The target was the CheW-like domain-containing protein from a Gammaproteobacteria bacterium.

Target sequence: MNNQSENWLNPEDALSRFATPQLDAFDNDTSLHTEETQLYGFSIGHIGFLIAQNTFSEIVKNVSIYPVPNTKNWMRGLINLRGNLVPVYDLSLLLGYSKEKTRDTNLLILGKDSISVGILINRLPKHCNIAEWDIISDIPEHLSSLEAYVIKAYSSDEKIWLELNHSEYFKSIKEQIAL

Starting minibinder sequence: NSIKDMSEEEVMKILAFAEELLSMLYEHGIIDDEEYSELQQKIQEIEENPGDEEMRKIFPELYQELFKLFMKMQAKQ

This is the structural model for those sequences.
């Protein structure tokens, strides 16, 4: 007797049995399955961005962003974060979207110490379960500037989500600023 | 991103960031002792006269140059 309380198997239990074939990823199922399928994400316009696994991130409040003269409108300036100077970007403007009017702008920091970057976001990051999301290979043309830096792209509920190599992307942005 | 309309308090805060940029560039060997001394003296002169019209003309260019060097240094990390 299976110990299913011990009642009739419902269709969802049957699908669960079907969905658990023996994979060489058995160790991944025990240790990595929930963590690798659980990522924080944030939105810029109608595009989602996933924070890559093992990326340090934090939300910072009540800091002054000090502008730098003669820079693009998406280069918001610098903050002092625990003794490090961190550049802050408006990713929405960088990607060519119009400026959003909101009072609830939040500052998301990606990375640690001297290599961290700041991104202005309107809504706090949310926890995303990506296990059932469709992996896609086609990136919208208006996001072509990101294409070289996309680790993986997903589709969920008609929304595109990008897992971005933020370090390499923002390194390229810093190089543009330095020209 | 215009400095011309900033209050003296805002200018002083940005000058503090310019000093931090200068110190980091010096610590990483991007600028030498002579350049550091010259640039530090210029920042100090602006700090002593934050409302001075001539200082407000020089400061944006100085800050932008330091910022570009900082971005270049960070891109090489």
């Amino acid at each position: 007797m299976n110990n299913q309380s011990e009642n009739w198997l419902n269709p969802e239990d049957a699908l669960s049995r079907f969905a658990t074939p023996q994979l060489d990823a058995f160790d991944n199922d025990t240790s990595l399955h929930t963590e690798e399928t659980q990522l924080y994400g944030f939105s810029i316009g109608h595009i989602g961005f996933l924070i890559a696994q093992n990326t340090f991130s934090e939300i910072v409040k009540n800091v002054s962003i000090y502008p730098v003269p003669n820079t693009k409108n998406w280069m918001r300036g610098l903050i002092n974060l625990r003794g490090n100077l961190v550049p802050v970007y408006d990713l929405s403007l960088l990607l060519g979207y119009s400026k959003e009017k909101t009072r609830d702008t939040n500052l998301l920091i990606l990375g640690k110490d001297s290599i961290s970057v700041g991104i202005l976001i309107n809504r706090l990051p949310k926890h995303c379960n990506i296990a059932e999301w469709d992996i896609i290979s086609d990136i919208p043309e208006h996001l072509s500037s990101l294409e070289a830096y996309v680790i993986k792209a997903y589709s969920s509920d008609e929304k595109i989500w990008l897992e971005l190599n933020h370090s390499e992307y923002f390194k390229s942005i810093k190089e543009q600023i330095a020209l | 991103n215009s400095i011309k309309d900033m209050s003296e308090e805002e200018v002083m805060k940005i000058l503090a960031f310019a000093e931090e940029l200068l110190s980091m560039l010096y610590e990483h060997g991007i600028i030498d002792d002579e350049e550091y001394s010259e640039l530090q003296q210029k920042i100090q002169e602006i700090e002593e006269n934050p409302g001075d019209e001539e200082m407000r003309k020089i400061f944006p260019e100085l800050y932008q140059e330091l910022f570009k060097l900082f971005m270049k240094m960070q891109a090489k990390q």

All structures and outcomes here were computed predictions, with nothing measured in the lab.

## Variant 1: Asn1

Changing asparagine 1 to serine, in the binder's opening loop, gave a predicted interface about as good as that of the parent sequence, here the starting design. Asn1 had rested on the target's Pro69 and hydrogen-bonded to its Thr71. Serine held neither contact, suggesting both were dispensable. The substitution was not kept.

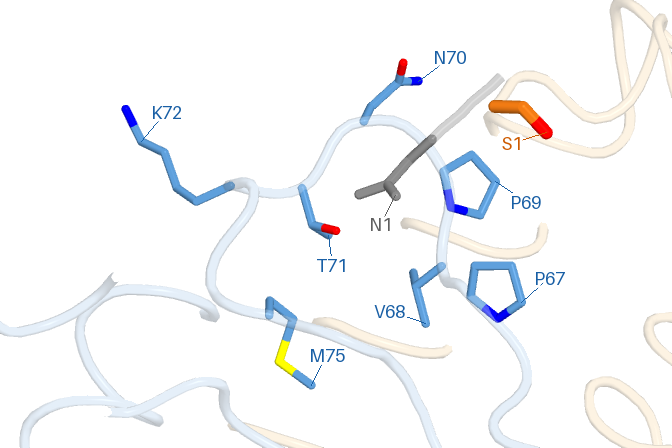
Asparagine 1 (gray) to serine (orange), with target residues in blue, including Pro69 and Thr71. In every panel, a dashed line is a polar contact in that particular model; only those that persist from model to model count as bonds in the text.

## Variant 2: Lys68

With lysine 68 to leucine, in helix 3, predicted affinity was maintained. Lysine had touched the target's Ala178 and hydrogen-bonded to its Leu179 backbone. Leucine lay against target Ile177 instead, while binder Ala75 picked up target Lys174. It looked like an even trade, and the parent sequence stayed.

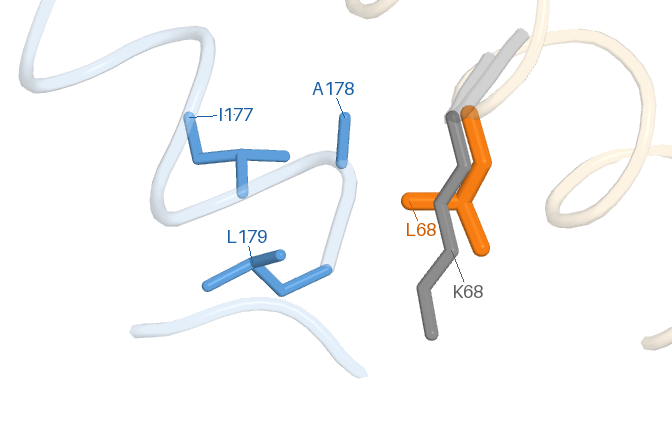
Lysine 68 to leucine, beside target Ile177, Ala178 and Leu179.

## Variant 3: Asn1

Set against the parent sequence, asparagine 1 to methionine was computed to be equivalent. Methionine preserved the contact with target Pro69 but not the hydrogen bond to Thr71, again suggesting that the tip of the binder contributed little. Asn1 remained.

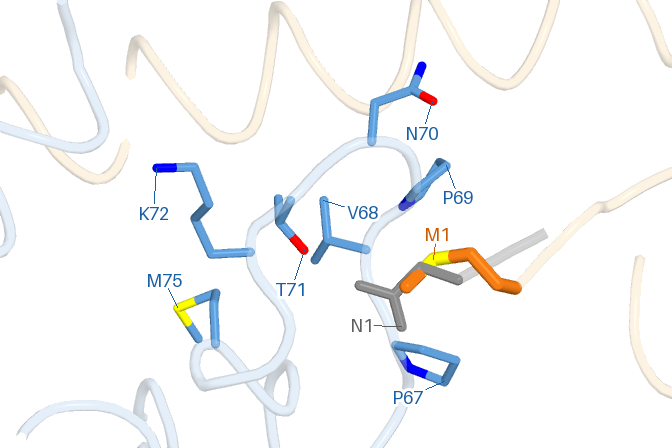
Asparagine 1 to methionine, near target Pro69 and Thr71.

## Variant 4: Lys72

With lysine 72 to arginine, in helix 3, predicted binding stayed put. Lysine had only grazed target Ala178, whereas arginine settled against it and hydrogen-bonded to its backbone. Elsewhere, binder Phe17 lost touch with target Ile79. The extra bond brought no net benefit, and arginine was not adopted.

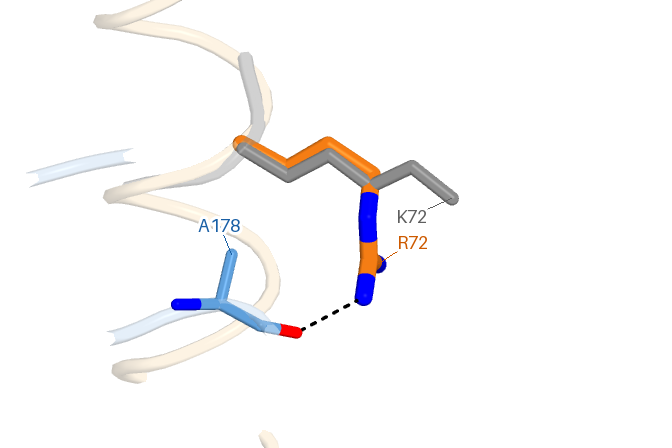
Lysine 72 to arginine, next to target Ala178.

## Variant 5: Tyr63

Changing tyrosine 63 to serine, in helix 3, gave a predicted interface worse than that of the parent sequence. The ring had covered Val68 and Pro69 in a target loop, while serine reached only Pro69. Serine was probably too small to fill this space, and a new contact between binder Met71 and target Met75 did not make up for it. Tyr63 was retained.

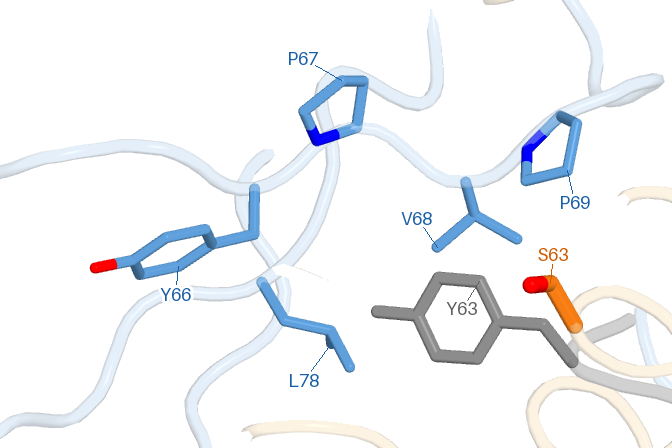
Tyrosine 63 to serine, with target Tyr66 through Pro69 and Leu78.

## Variant 6: Ala75

Following alanine 75 to glutamate, late in helix 3, predicted affinity decreased. Alanine had sat against Glu175 on a target helix. Glutamate also reached target Lys171, but brought its negative charge close to Glu175. Repulsion, perhaps together with the added bulk, was the likely cost, and the substitution was dropped.

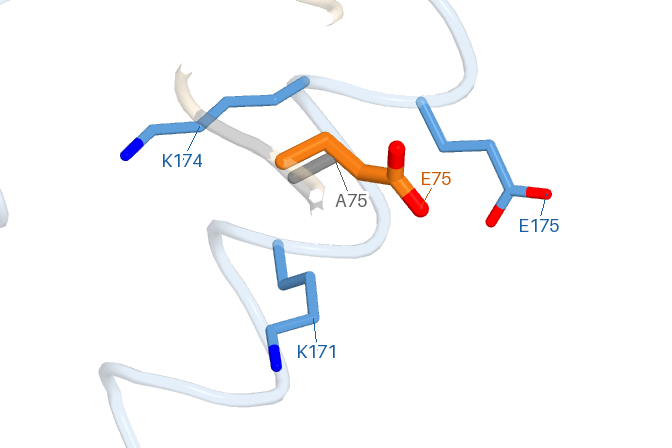
Alanine 75 to glutamate, facing target Lys171, Lys174 and Glu175.

## Variant 7: Phe67 and Met71

Phenylalanine 67 to glutamine and methionine 71 to glutamate, both in helix 3, came out far worse than the parent sequence in the prediction. Phe67 had nestled among the target's Val68, Thr71, Met75, Leu78 and Ile177, and Met71 against its Pro87, Lys174 and Ile177.

The variant could not be placed reliably on the target, so its contacts could not be read. Polar side chains are costly to bury and presumably suited this largely hydrophobic surface poorly, though neither substitution was tried alone. Both were discarded.

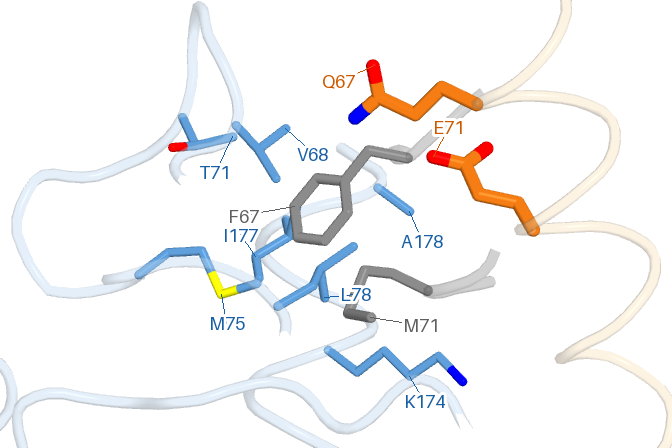
Phenylalanine 67 to glutamine and methionine 71 to glutamate, with target Val68, Met75, Leu78, Lys174 and Ile177.

## Variant 8: Glu20 and Tyr63

With glutamate 20 to glutamine in helix 1 and tyrosine 63 to methionine in helix 3, predicted binding held steady. Glutamine kept the hydrogen bond to target Asn80 and added contact with Leu85. Methionine, like serine, touched target Pro69 but not Val68. Its greater hydrophobic bulk may have sufficed here, or glutamine may have offset a loss. Neither was carried forward.

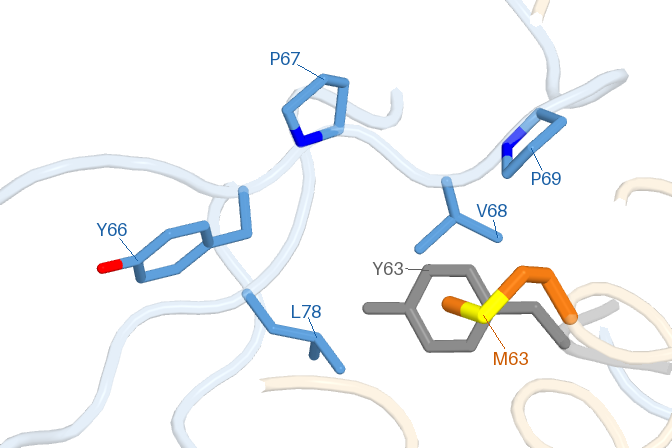
Tyrosine 63 to methionine, beside target Val68 and Pro69.

## Variant 9: Ser2

Changing serine 2 to phenylalanine, in the opening loop, gave a predicted interface better than that of the parent sequence. Serine had made no lasting contact, whereas the ring lay along the target's Pro67, Val68 and Pro69. Aromatic rings pack well against prolines, which plausibly explained the gain.

Binder Tyr63 also gained a hydrogen bond to the target's Pro67 backbone, and Ala75 reached target Lys174. Meanwhile, binder Lys68 loosened from target Ala178 and Leu179, and Phe17 from target Ile79. This variant became the parent sequence.

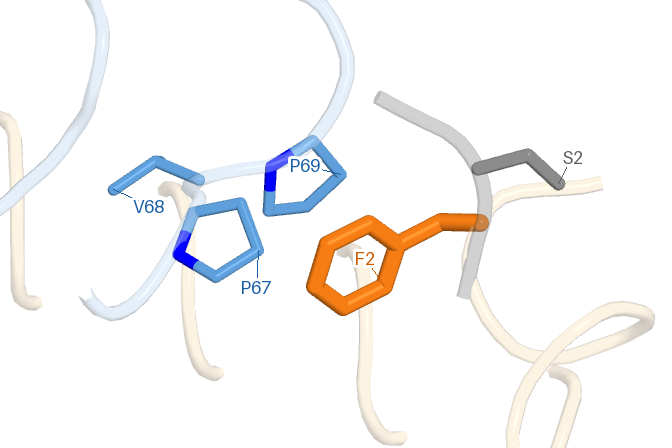
Serine 2 to phenylalanine, alongside target Pro67, Val68 and Pro69.

## Variant 10: Phe2 and Ala75

After phenylalanine 2 to valine and alanine 75 to tyrosine, predicted affinity fell sharply. Valine lost the ring's hold on target Pro67 through Pro69, and binder Tyr63 lost its backbone hydrogen bond there. Tyr75 kept alanine's contacts with target Lys174 and Glu175 and added Lys171.

New contacts from binder Ile3 and Phe17 did not rescue the variant. Removing the ring probably hurt, and bulk at position 75 may have too, but the effects could not be separated. The parent sequence stayed.

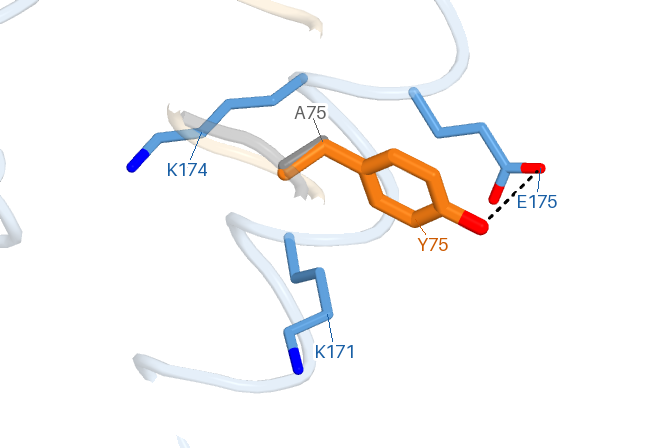
Alanine 75 to tyrosine, facing target Lys171, Lys174 and Glu175.

## Variant 11: Ile14

Against the parent sequence, isoleucine 14 to threonine, in helix 1, was computed to be worse. Isoleucine had only brushed target Tyr66 and Pro67. Threonine made no stable contact, and the bond from binder Tyr63 to the Pro67 backbone disappeared. Ile14 may therefore have mattered as a hydrophobic support for its neighbours, and it was retained.

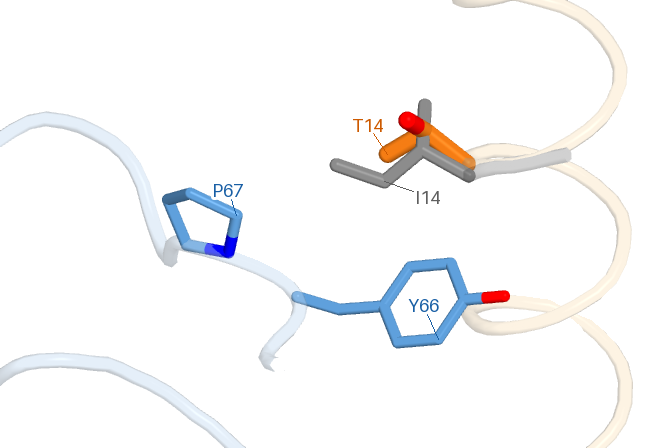
Isoleucine 14 to threonine, near target Tyr66 and Pro67.

## Variant 12: Phe2 and Lys68

With phenylalanine 2 to tryptophan and lysine 68 to tryptophan, predicted binding was about unchanged. Trp2 touched only Pro69 of the three target loop residues, while Trp68 turned a glancing contact with target Ala178 into packing and a backbone hydrogen bond. Binder Phe17 regained target Ile79, but Pro60 and Gln64 lost contacts with the target loop. Gains and losses may have cancelled, and neither substitution was kept.

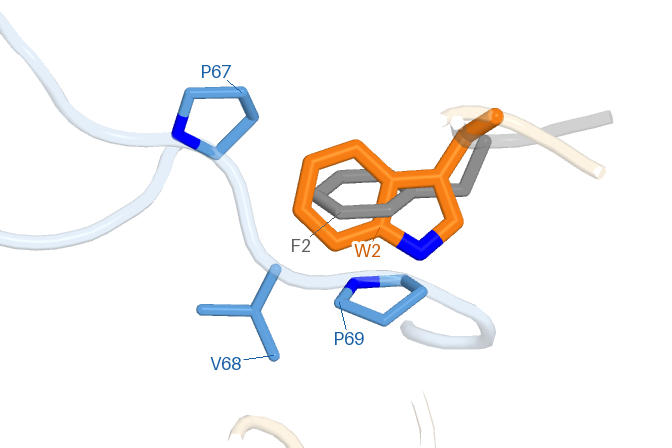
Phenylalanine 2 to tryptophan, alongside target Pro67, Val68 and Pro69.

## Variant 13: Val11 and Pro60

Valine 11 to leucine in helix 1, with proline 60 to lysine in helix 3, gave a better predicted interface than the parent sequence had. Neither residue at position 11 engaged the target, and lysine touched target Pro69 as proline had. Binder Gln64 exchanged hydrogen bonds with target Asn70 for contact with Pro69, Lys68 regained the target's Leu179 backbone, and Lys72 left target Ala178.

These shifts did not clearly explain the gain. Both new residues favor helices more than the old ones, so the benefit may have arisen within the binder's fold. The pair entered the parent sequence together.

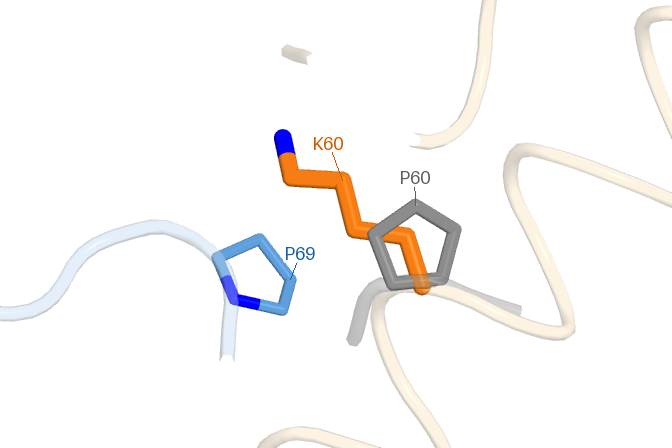
Proline 60 to lysine, next to target Pro69.

## Variant 14: Glu20

Following glutamate 20 to glutamine alone, predicted affinity was maintained. Both side chains hydrogen-bonded to Asn80 on a target strand, so the contact seemed not to need a charge. Glu20 stayed.

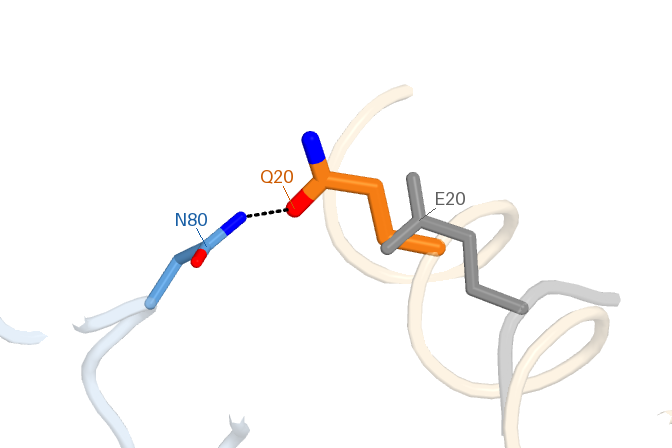
Glutamate 20 to glutamine, opposite target Asn80.

## Variant 15: Met24 and Gln64

Methionine 24 to leucine in helix 1 and glutamine 64 to threonine in helix 3 were together computed to match the parent sequence. Leucine kept methionine's contact with target Leu85. Where glutamine had leaned on target Pro69, threonine hydrogen-bonded to that residue's backbone and to Asn70, while binder Lys68 lost its bond to target Leu179. The new polar contacts yielded no net gain, and the pair was set aside.

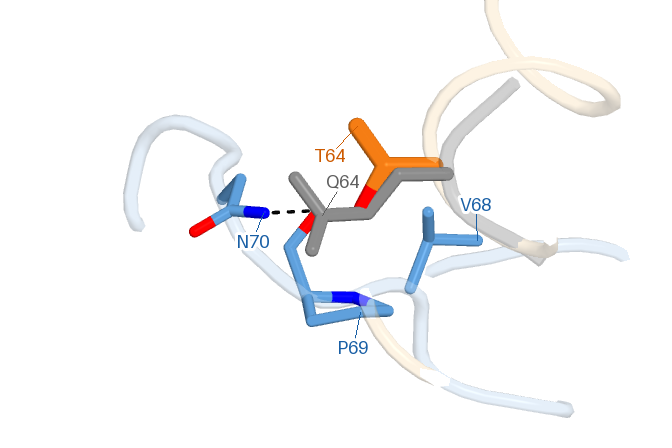
Glutamine 64 to threonine, beside target Val68, Pro69 and Asn70.

## Variant 16: Ile14 and Tyr63

With isoleucine 14 to threonine and tyrosine 63 to methionine, predicted binding went down steeply. Threonine gave up target Tyr66. Methionine kept target Pro69 but lost Val68 and, lacking a hydroxyl, the bond to the Pro67 backbone. Threonine had already been unfavorable alone, and weakening a second hold on the same loop probably compounded the loss. Both were rejected.

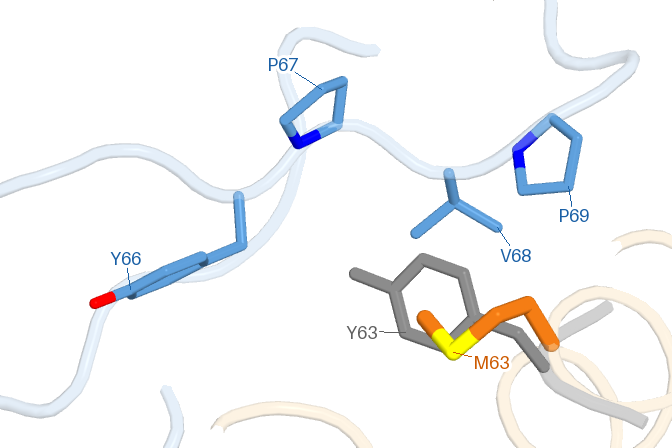
Tyrosine 63 to methionine, with target Tyr66 through Pro69.

## Variant 17: Met6 and Tyr63

Methionine 6 to tyrosine in the opening loop, with tyrosine 63 to methionine, gave a predicted interface far worse than that of the parent sequence. Position 6 had no persistent target contact either way, and Met63 again lost target Val68 and the bond to Pro67.

Methionine had been tolerated in variant 8, before that bond existed, so Tyr63 may have grown more important once Phe2 arrived. An effect of Tyr6 on the binder's fold could not be excluded. Neither was kept.

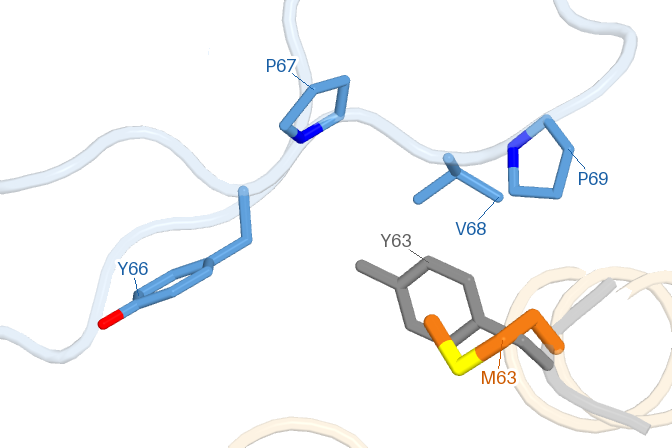
Tyrosine 63 to methionine, near target Pro67, Val68 and Pro69.

## Variant 18: Phe17 and Glu20

After phenylalanine 17 to isoleucine and glutamate 20 to glutamine, both in helix 1, predicted affinity was maintained. Isoleucine met the same target residues as the ring, Tyr66, Leu78 and Leu85, while glutamine kept the Asn80 bond and also touched Leu85. Binder Lys13 and Leu21 gained target Tyr66 and Leu78 respectively, and Lys68 lost its bond to target Leu179. An aliphatic side chain apparently served here, but the parent sequence was left unchanged.

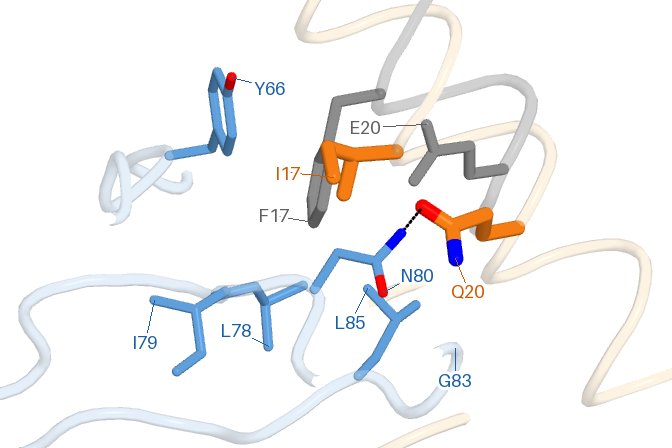
Phenylalanine 17 to isoleucine and glutamate 20 to glutamine, with target Tyr66, Leu78, Asn80 and Leu85.

## The resulting design

The best design was variant 13, carrying serine 2 to phenylalanine, valine 11 to leucine and proline 60 to lysine. Its interface was confidently modelled and predicted to be far better than the starting one.

Final sequence: NFIKDMSEEELMKILAFAEELLSMLYEHGIIDDEEYSELQQKIQEIEENPGDEEMRKIFKELYQELFKLFMKMQAKQ

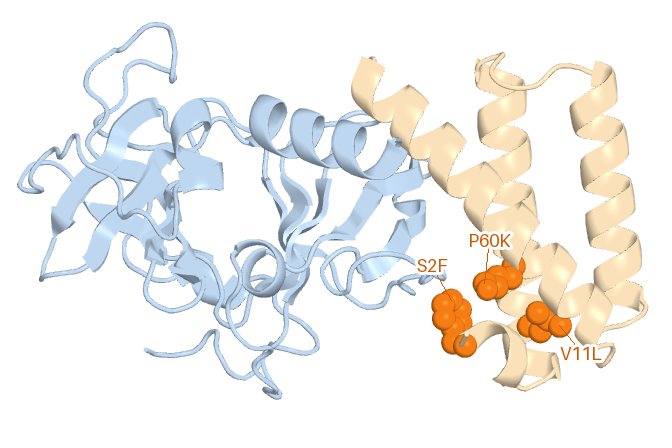
The whole final complex, with the target pale blue, the binder pale orange and side chains that differ from the start as orange spheres.

## What the target wanted

The predictions favored a hydrophobic centre, with binder Phe67 and Met71 covering the surface around target Met75, Leu78, Pro87 and Ile177. Beside it, binder positions 17, 21, 24 and 70 presented nonpolar side chains around target Leu85. Isoleucine at 17 and leucine at 24 were tolerated in paired substitutions, and either glutamate or glutamine at 20 could partner target Asn80.

Along the target loop from Tyr66 to Pro69, the predictions favored an aromatic ring at binder position 2, isoleucine at 14, and tyrosine at 63 bonded to the target backbone. Leu11 and Lys60 were favored as a pair, and alanine was the best residue tried at 75.

Changing contacts at binder positions 1, 64, 68 and 72 made little net difference. The predictions argued against making 67 and 71 polar together, shrinking the side chains at 2, 14 or 63, and placing an acidic residue at 75 beside the target's Glu175.